Biochemist: Which surface of the target, a DsrE family protein from the Terrabacteria group, does this 87-residue minibinder cover?

The target is: MAVITVKVSGAPYGSEAFYNTMRFVLAALSEGHEVNVFLLGDAVAAARKGQETPEFPGLLEGAMPNAEELLKSAIRMGARVKACGVCCKQRAITQEDMVEGCSIGSMKDLANWIVYSDKSVDF

The starting binder is: GESVAAVARREGRSPERLFMLIRRMLREAPLSPETHEQLRSIQREAVNNVLYPNPARMARLADRLARVVEGDPELARKFFRIARELQ

The predicted pose of the binder on its target:
């Protein structure tokens, strides 16, 4: 068992960066590790409540899953999630706008998470 | 009350709930290495169902969990306690 801090800055839609981040987070949780997830830049938008993605009939290869739902799944499975407060302010996102279990954090919080983790990974 | 199989099937409707139930058992129960690995295997497959949902596969995982738990009365007692606590 290890503690892993994951940083992600890519937008939750329009690229695979957030999706690949969440695949890693879920894999790490399944291996029995503790996972911290720090959302930076455009990635803070993944924490917003009320994200609706189009329903695609049948299985569409390459379709991006709902980022809010992936984040909520990780939280329900014990991941700790923080979103950069400055990044949220820059995008008009408040604590009230975010899913349960995600809190606003600072670069100091990220630095402390990295210092006290066994590994960190950047996406 | 409710049987192990019935509780496992109920919890198995949610991959996240099944994951957390197993995580609690792995942390709180004294387990043989074999039982430990069986629970870990089920847990990994539950995580895969978060990314690739398949209700029939989840139902089979719940059945596998029930069989592991039913074989150990002490584990069954912890299983029921933990399932109640996660409600």

Structural biologist: A mostly helical patch, with the target's hydrophobic L26, L29 and M77 bordered by polar residues such as E31 and S73. The binder meets it with helices 2 and 3. The structures, and the effect of each change, are computed rather than measured.

Biochemist: Binder R27 grazes target E34, and V50 rests on target L26. What happens to binding with R27Q+V50A?

Structural biologist: It probably deteriorates sharply. Q27 has no lasting contact, and A50 only brushes target S73 and M77. Lost packing against L26 may matter, though the two changes aren't separated.

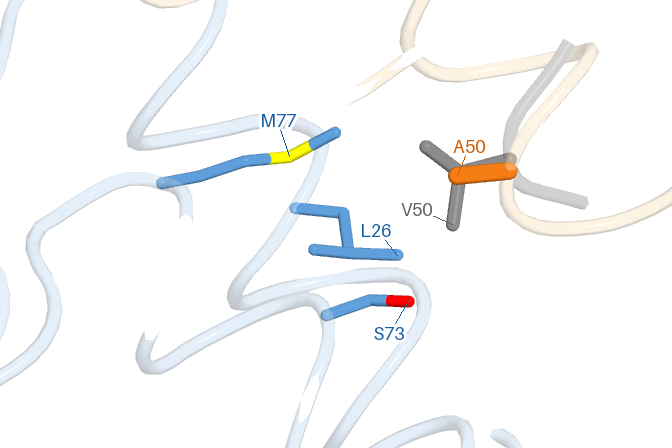
Binder V50A, with the old side chain gray, the new one orange, and target L26, S73 and M77 blue. Dashes in these pictures mark polar contacts in a single prediction; the text goes by what most predictions agree on, which may be fewer bonds.

Biochemist: On helix 3, L51 touches target R23 and L26, while Q38 and N48 have no steady partner. Does Q38A+N48E+L51F weaken the interaction?

Structural biologist: No, it is predicted to tighten, and this becomes the current lead. F51 keeps both contacts and adds target Y19, M22 and L70, while A38 and E48 stay unengaged. Binder V50 gains target M77, though R40 loses its salt bridge to target E31. The larger ring plausibly fills space that leucine leaves empty.

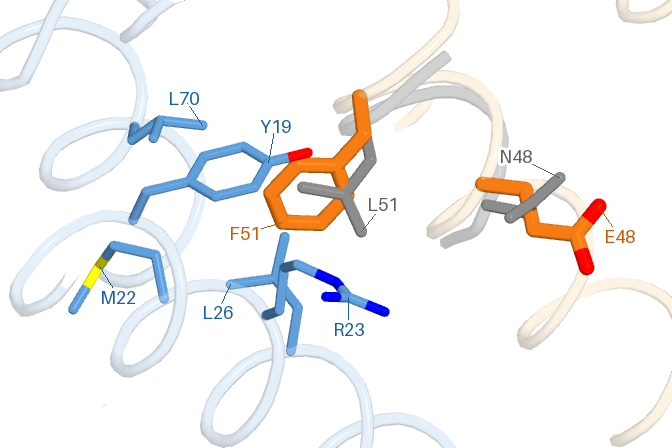
Binder L51F+N48E, with target Y19, M22, R23, L26 and L70.

Biochemist: Binder R40 still leans on target E31, and F51 occupies that cluster. Is R40H+F51L enhancing, neutral or detrimental for affinity?

Structural biologist: Strongly detrimental, as modelled. H40 still meets E31, but L51 reaches only target R23 and L26. That supports the ring's importance, although histidine may share the blame.

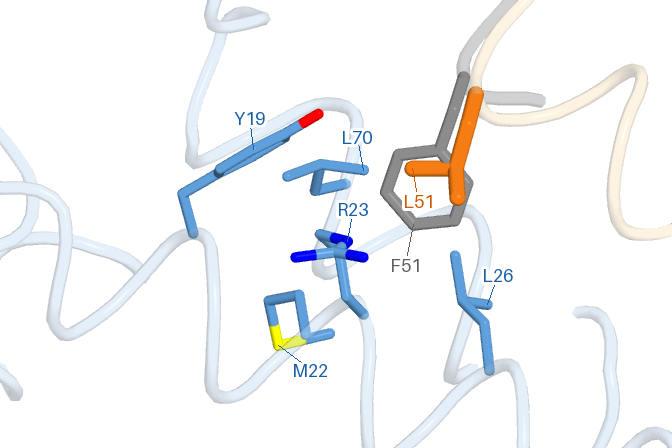
Binder F51L, with target Y19, M22, R23, L26 and L70.

Biochemist: Binder M20 touches target R76 and M77, R44 pairs with target E31, and V47 sits on target L26 and M77. Is M20Y+R44S+V47W a poorer binder than the current lead?

Structural biologist: Yes, a far poorer one by prediction, with no reliable placement on the target. Tryptophan may crowd the interface, and serine cannot form a salt bridge.

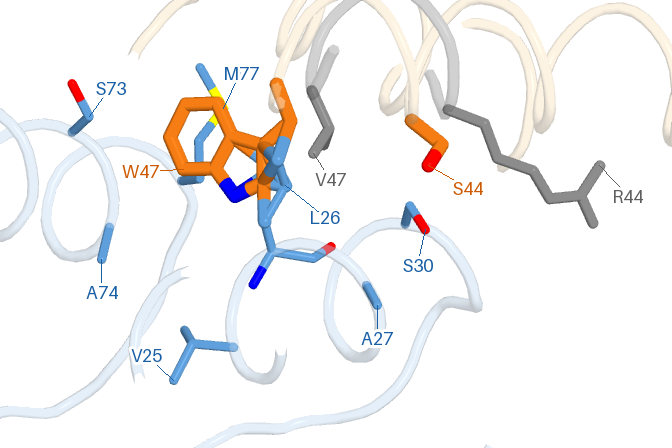
Binder V47W+R44S, with target residues including L26, S30 and M77.

Biochemist: Binder E16 hydrogen-bonds to target S73 and touches R76 and M77. The binder's loop residue Y52 skims target Y19, and K78 on helix 5 has no partner. Is the binder improved by E16P+Y52A+K78A?

Structural biologist: It appears not; predicted binding worsens greatly. P16 loses the hydrogen bond and M77, neither alanine engages, and the salt bridge to target E31 passes from binder R44 to R40. Proline's lack of a polar side chain may contribute.

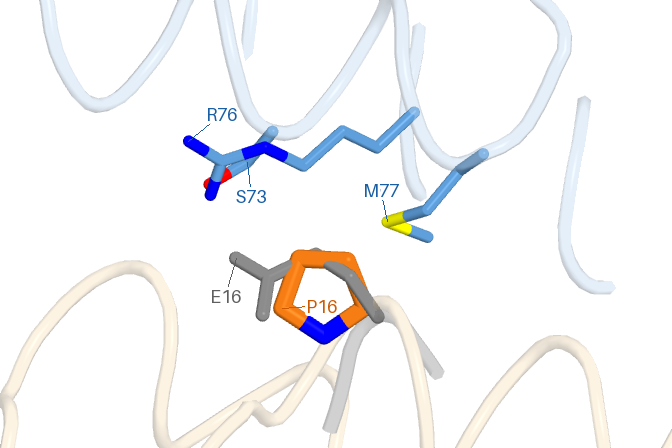
Binder E16P, with target S73, R76 and M77.

Biochemist: On helix 2, F19 covers target L29, S30 and M77. What happens with F19N+R40K+F51Q, which also alters the contacts at target E31 and around L26?

Structural biologist: Binding probably falls steeply, and no dependable complex emerges. Replacing both rings with polar amides likely removes too much hydrophobic packing.

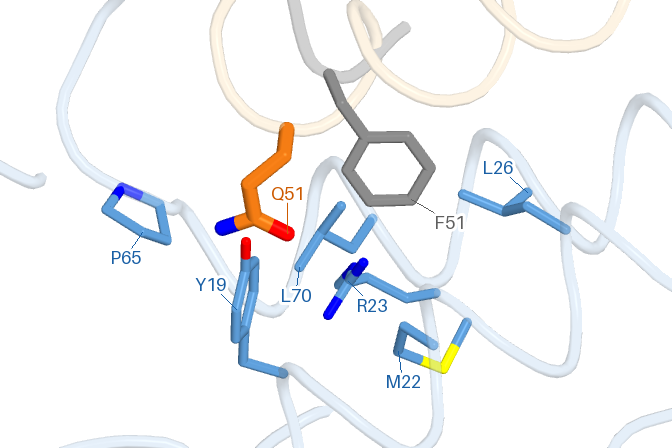
Binder F51Q, with target residues including Y19, L26 and L70.

Biochemist: Binder R44 pairs with target E31, and V50 touches target L26 and M77. Does R44N+V50M weaken the interaction?

Structural biologist: Yes, severely in the prediction. N44 loses contact, although binder R40 takes over the salt bridge. M50 adds target S73, while binder F19 loses target L29. Either losing the arginine or accommodating the longer methionine could be responsible.

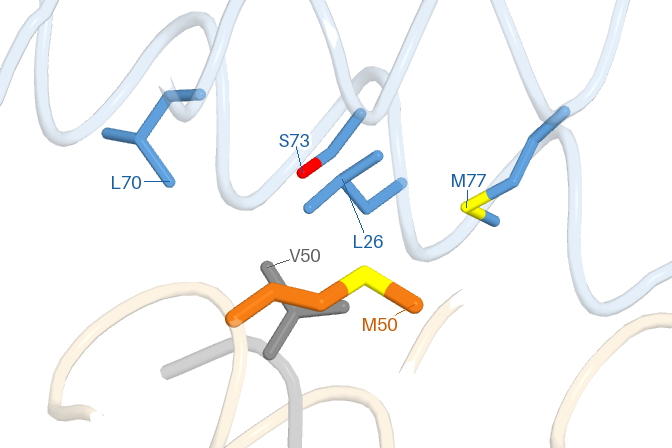
Binder V50M, with target L26, L70, S73 and M77.

Biochemist: Binder V47 and F51 both contact target L26, and Y52 grazes target Y19. How would you classify V47R+F51L+Y52W?

Structural biologist: As highly detrimental to expected affinity, with the binder's position left uncertain. A charge facing hydrophobic residues and the loss of the F51 ring are both plausible causes.

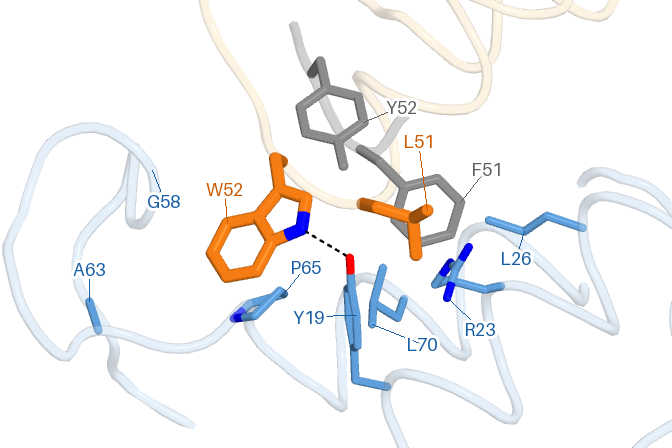
Binder F51L+Y52W, with target residues including Y19, R23, L26 and P65.

Biochemist: Binder F19 lies on target L29, S30 and M77, and R40 on target E31. Is F19N+R40Y a poorer binder?

Structural biologist: Yes, it is predicted to be poorer. N19 hydrogen-bonds to target S30 and Y40 to E31, but the binder shifts, N19 misses L29, and binder R44 loses its salt bridge. The new polar contacts apparently don't repay those losses.

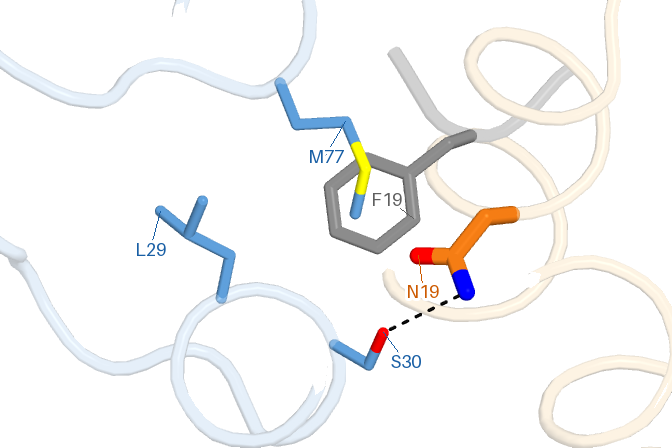
Binder F19N, with target L29, S30 and M77.

Biochemist: Binder P30, in a loop, and E74, on helix 5, lack partners, while Y52 only skims target Y19. Does P30D+Y52H+E74A improve things?

Structural biologist: It appears not; computed binding hardly moves, so the current lead stays. None of the new residues holds a contact, suggesting that the tyrosine's light touch is dispensable.

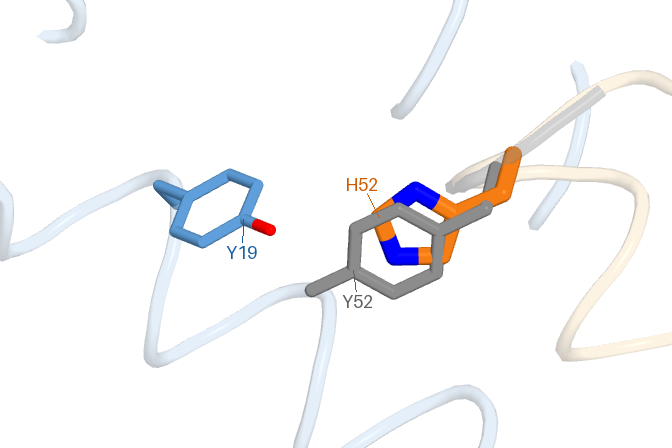
Binder Y52H, with target Y19.

Biochemist: Binder F19 covers target S30 and its neighbours, Q43 brushes that serine, and Y52 brushes target Y19. What happens with F19Y+Q43D+Y52Q?

Structural biologist: Binding probably deteriorates badly, with no trustworthy arrangement to inspect. Burying a hydroxyl at binder position 19 or a charge at 43 could be costly, but that is conjecture.

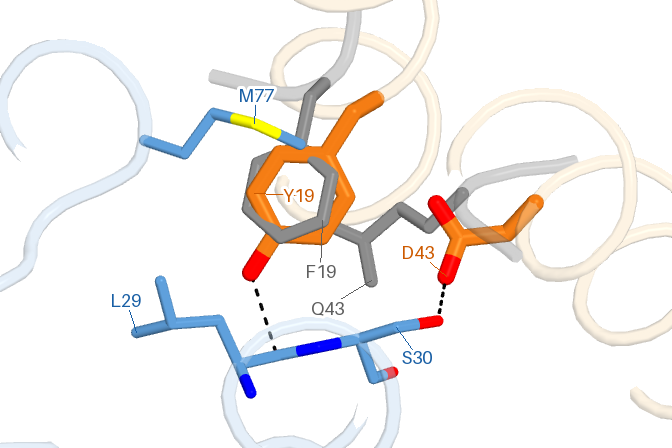
Binder F19Y+Q43D, with target L29, S30 and M77.

Biochemist: Neither A46 on helix 3 nor the binder's loop residue N54 engages the target. Does A46I+N54D weaken the interaction?

Structural biologist: No, the modelled interaction tightens, and both changes join the current lead. I46 just reaches target M77, and D54 stays free. Isoleucine may extend the hydrophobic face, though so light a contact is thin evidence.

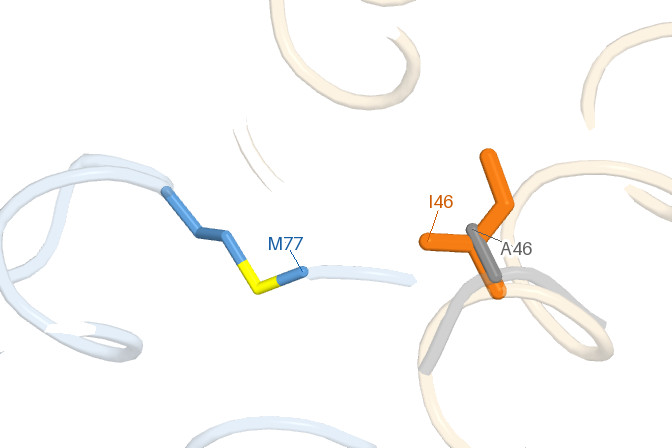
Binder A46I, with target M77.

Biochemist: Binder E11 on helix 1, L31 in a loop and L65 on helix 4 also lack target contacts. Is E11M+L31V+L65A enhancing, neutral or detrimental?

Structural biologist: Enhancing, by prediction, and all three are carried forward. None engages the target, but binder R23, which began on the backbone of target M77, now hydrogen-bonds to that of L29 and H33. A subtle adjustment of the binder's fold might explain this.

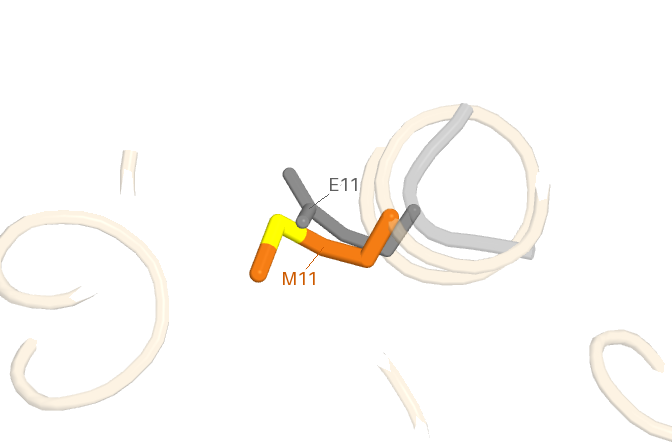
Binder E11M, with no target residue near enough to draw.

Biochemist: Binder R44 pairs with target E31, V50 touches target L26 and M77, and F51 now meets target Y19, R23, L26 and L70. Is R44N+V50N+F51W poorer than the current lead?

Structural biologist: Yes, it is expected to bind far worse, and its placement is unresolved. Removing the charge at 44 and making 50 polar are plausible causes; this step can't judge tryptophan separately.

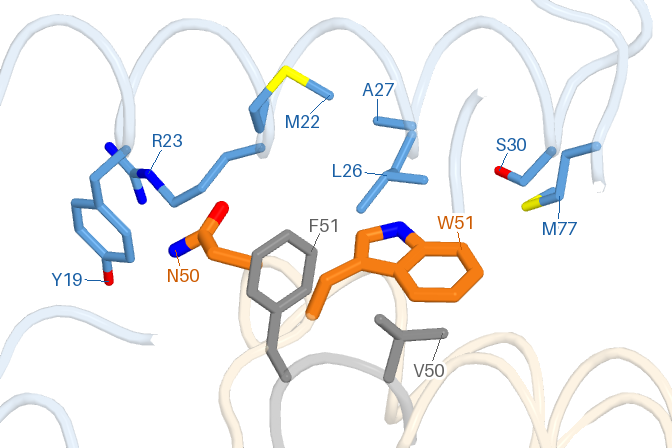
Binder F51W+V50N, with target residues including Y19, L26 and M77.

Biochemist: Binder R23 holds the target backbone, R44 pairs with target E31, and P53 sits unengaged in a loop. Is the binder improved by R23W+R44H+P53R?

Structural biologist: It appears not; predicted binding is much worse. W23 rests against target L29 and G32 without the backbone bonds. H44 hydrogen-bonds to target E31, and R53 to target S73. These seem poor substitutes for what the original arginines supply.

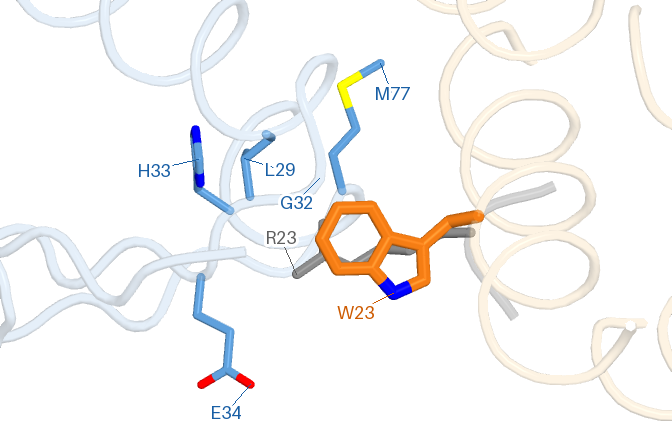
Binder R23W, with target L29, G32, H33, E34 and M77.

Biochemist: In the current lead, R27 forms a salt bridge with target E34, and F51 sits in its cluster. What happens with R27Y+F51W?

Structural biologist: Binding probably stays level, and neither change is kept. Y27 loses contact, while W51 adds target M22 and L59, including a backbone hydrogen bond to L59. A larger ring seems to fit, and its gains may offset the lost salt bridge.

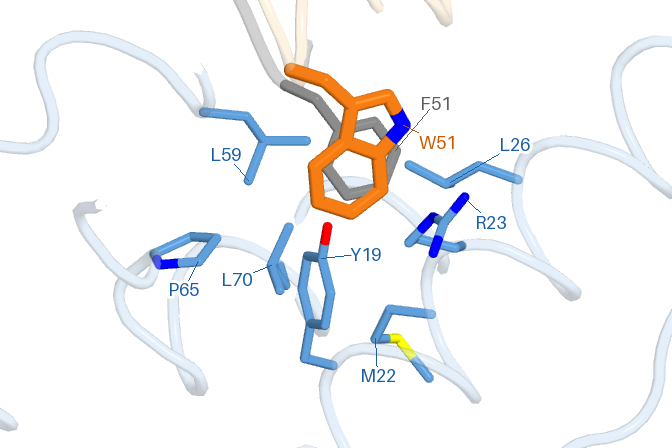
Binder F51W, with target residues including Y19, M22, L26 and L59.

Biochemist: On helix 2, M20 touches target R76 and M77, R23 holds the target backbone, and R27 pairs with target E34. Does M20F+R23M+R27N weaken the interaction?

Structural biologist: Yes, the computed interaction weakens. F20 lies against target M77 and G78, M23 merely grazes M77, and N27 has no partner. Losing both arginines' polar contacts is the likely cost.

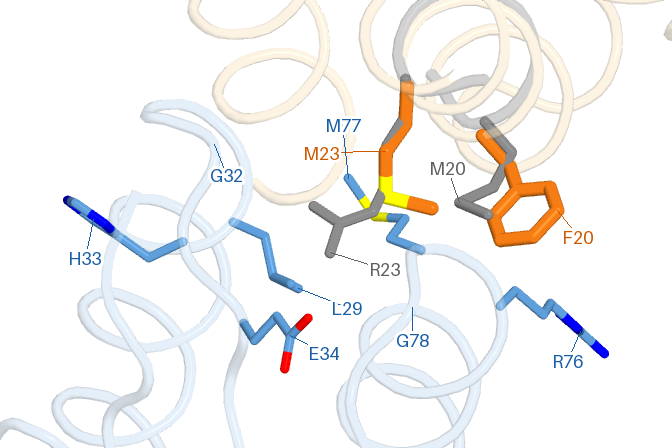
Binder M20F+R23M, with target residues including L29, H33, M77 and G78.

Biochemist: From those same contacts, how would you classify M20F+R27K?

Structural biologist: Neutral for predicted affinity, so the current lead stands. F20 again meets target M77 and G78, and K27 keeps the salt bridge to E34. Binder R23 also pairs with E34 but releases target L29. Phenylalanine looks tolerable, which points to the arginine replacements in the previous step.

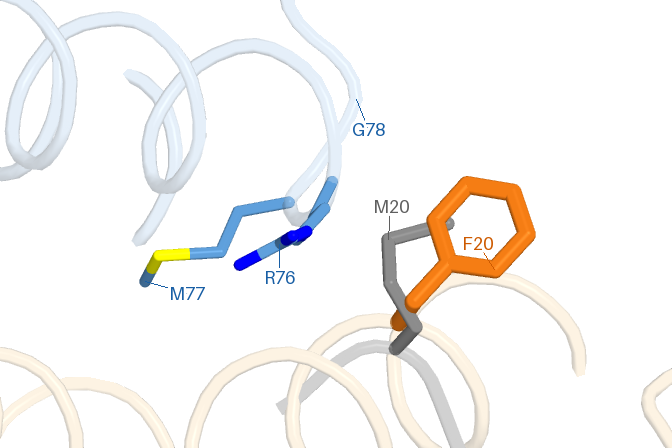
Binder M20F, with target R76, M77 and G78.

Biochemist: Which design comes out best overall?

Structural biologist: The one carrying E11M+L31V+Q38A+A46I+N48E+L51F+N54D+L65A. It is predicted to bind far better than the start, with a confidently modelled interface.

Its sequence is: GESVAAVARRMGRSPERLFMLIRRMLREAPVSPETHEALRSIQREIVENVFYPDPARMARLADRAARVVEGDPELARKFFRIARELQ

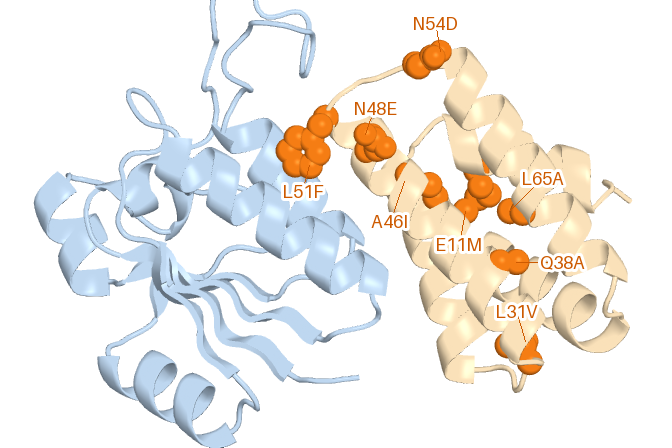
The whole final complex, with the target pale blue, the binder pale orange, and side chains that differ from the start as orange spheres.

Biochemist: What does this target want from a binder?

Structural biologist: The predictions favor a hydrophobic centre with a polar rim, though the changes come in groups, so individual roles are inferred. The centre uses an aromatic ring at binder position 51 against target Y19, R23, L26 and L70, phenylalanine at 19 over target L29, S30 and M77, and compact valines at 47 and 50 on target L26. Binder position 20 accepts methionine or phenylalanine.

At the rim, they favor binder E16 bonding to target S73, R23 reaching the target backbone, R44 pairing with target E31 and, less strictly, a positive residue at 27 for target E34. Changes away from the interface can help too. The things to avoid are polar or charged residues in the centre, bulky ones at binder position 47, and giving up the binder's R23 or R44, even when new contacts appear in exchange.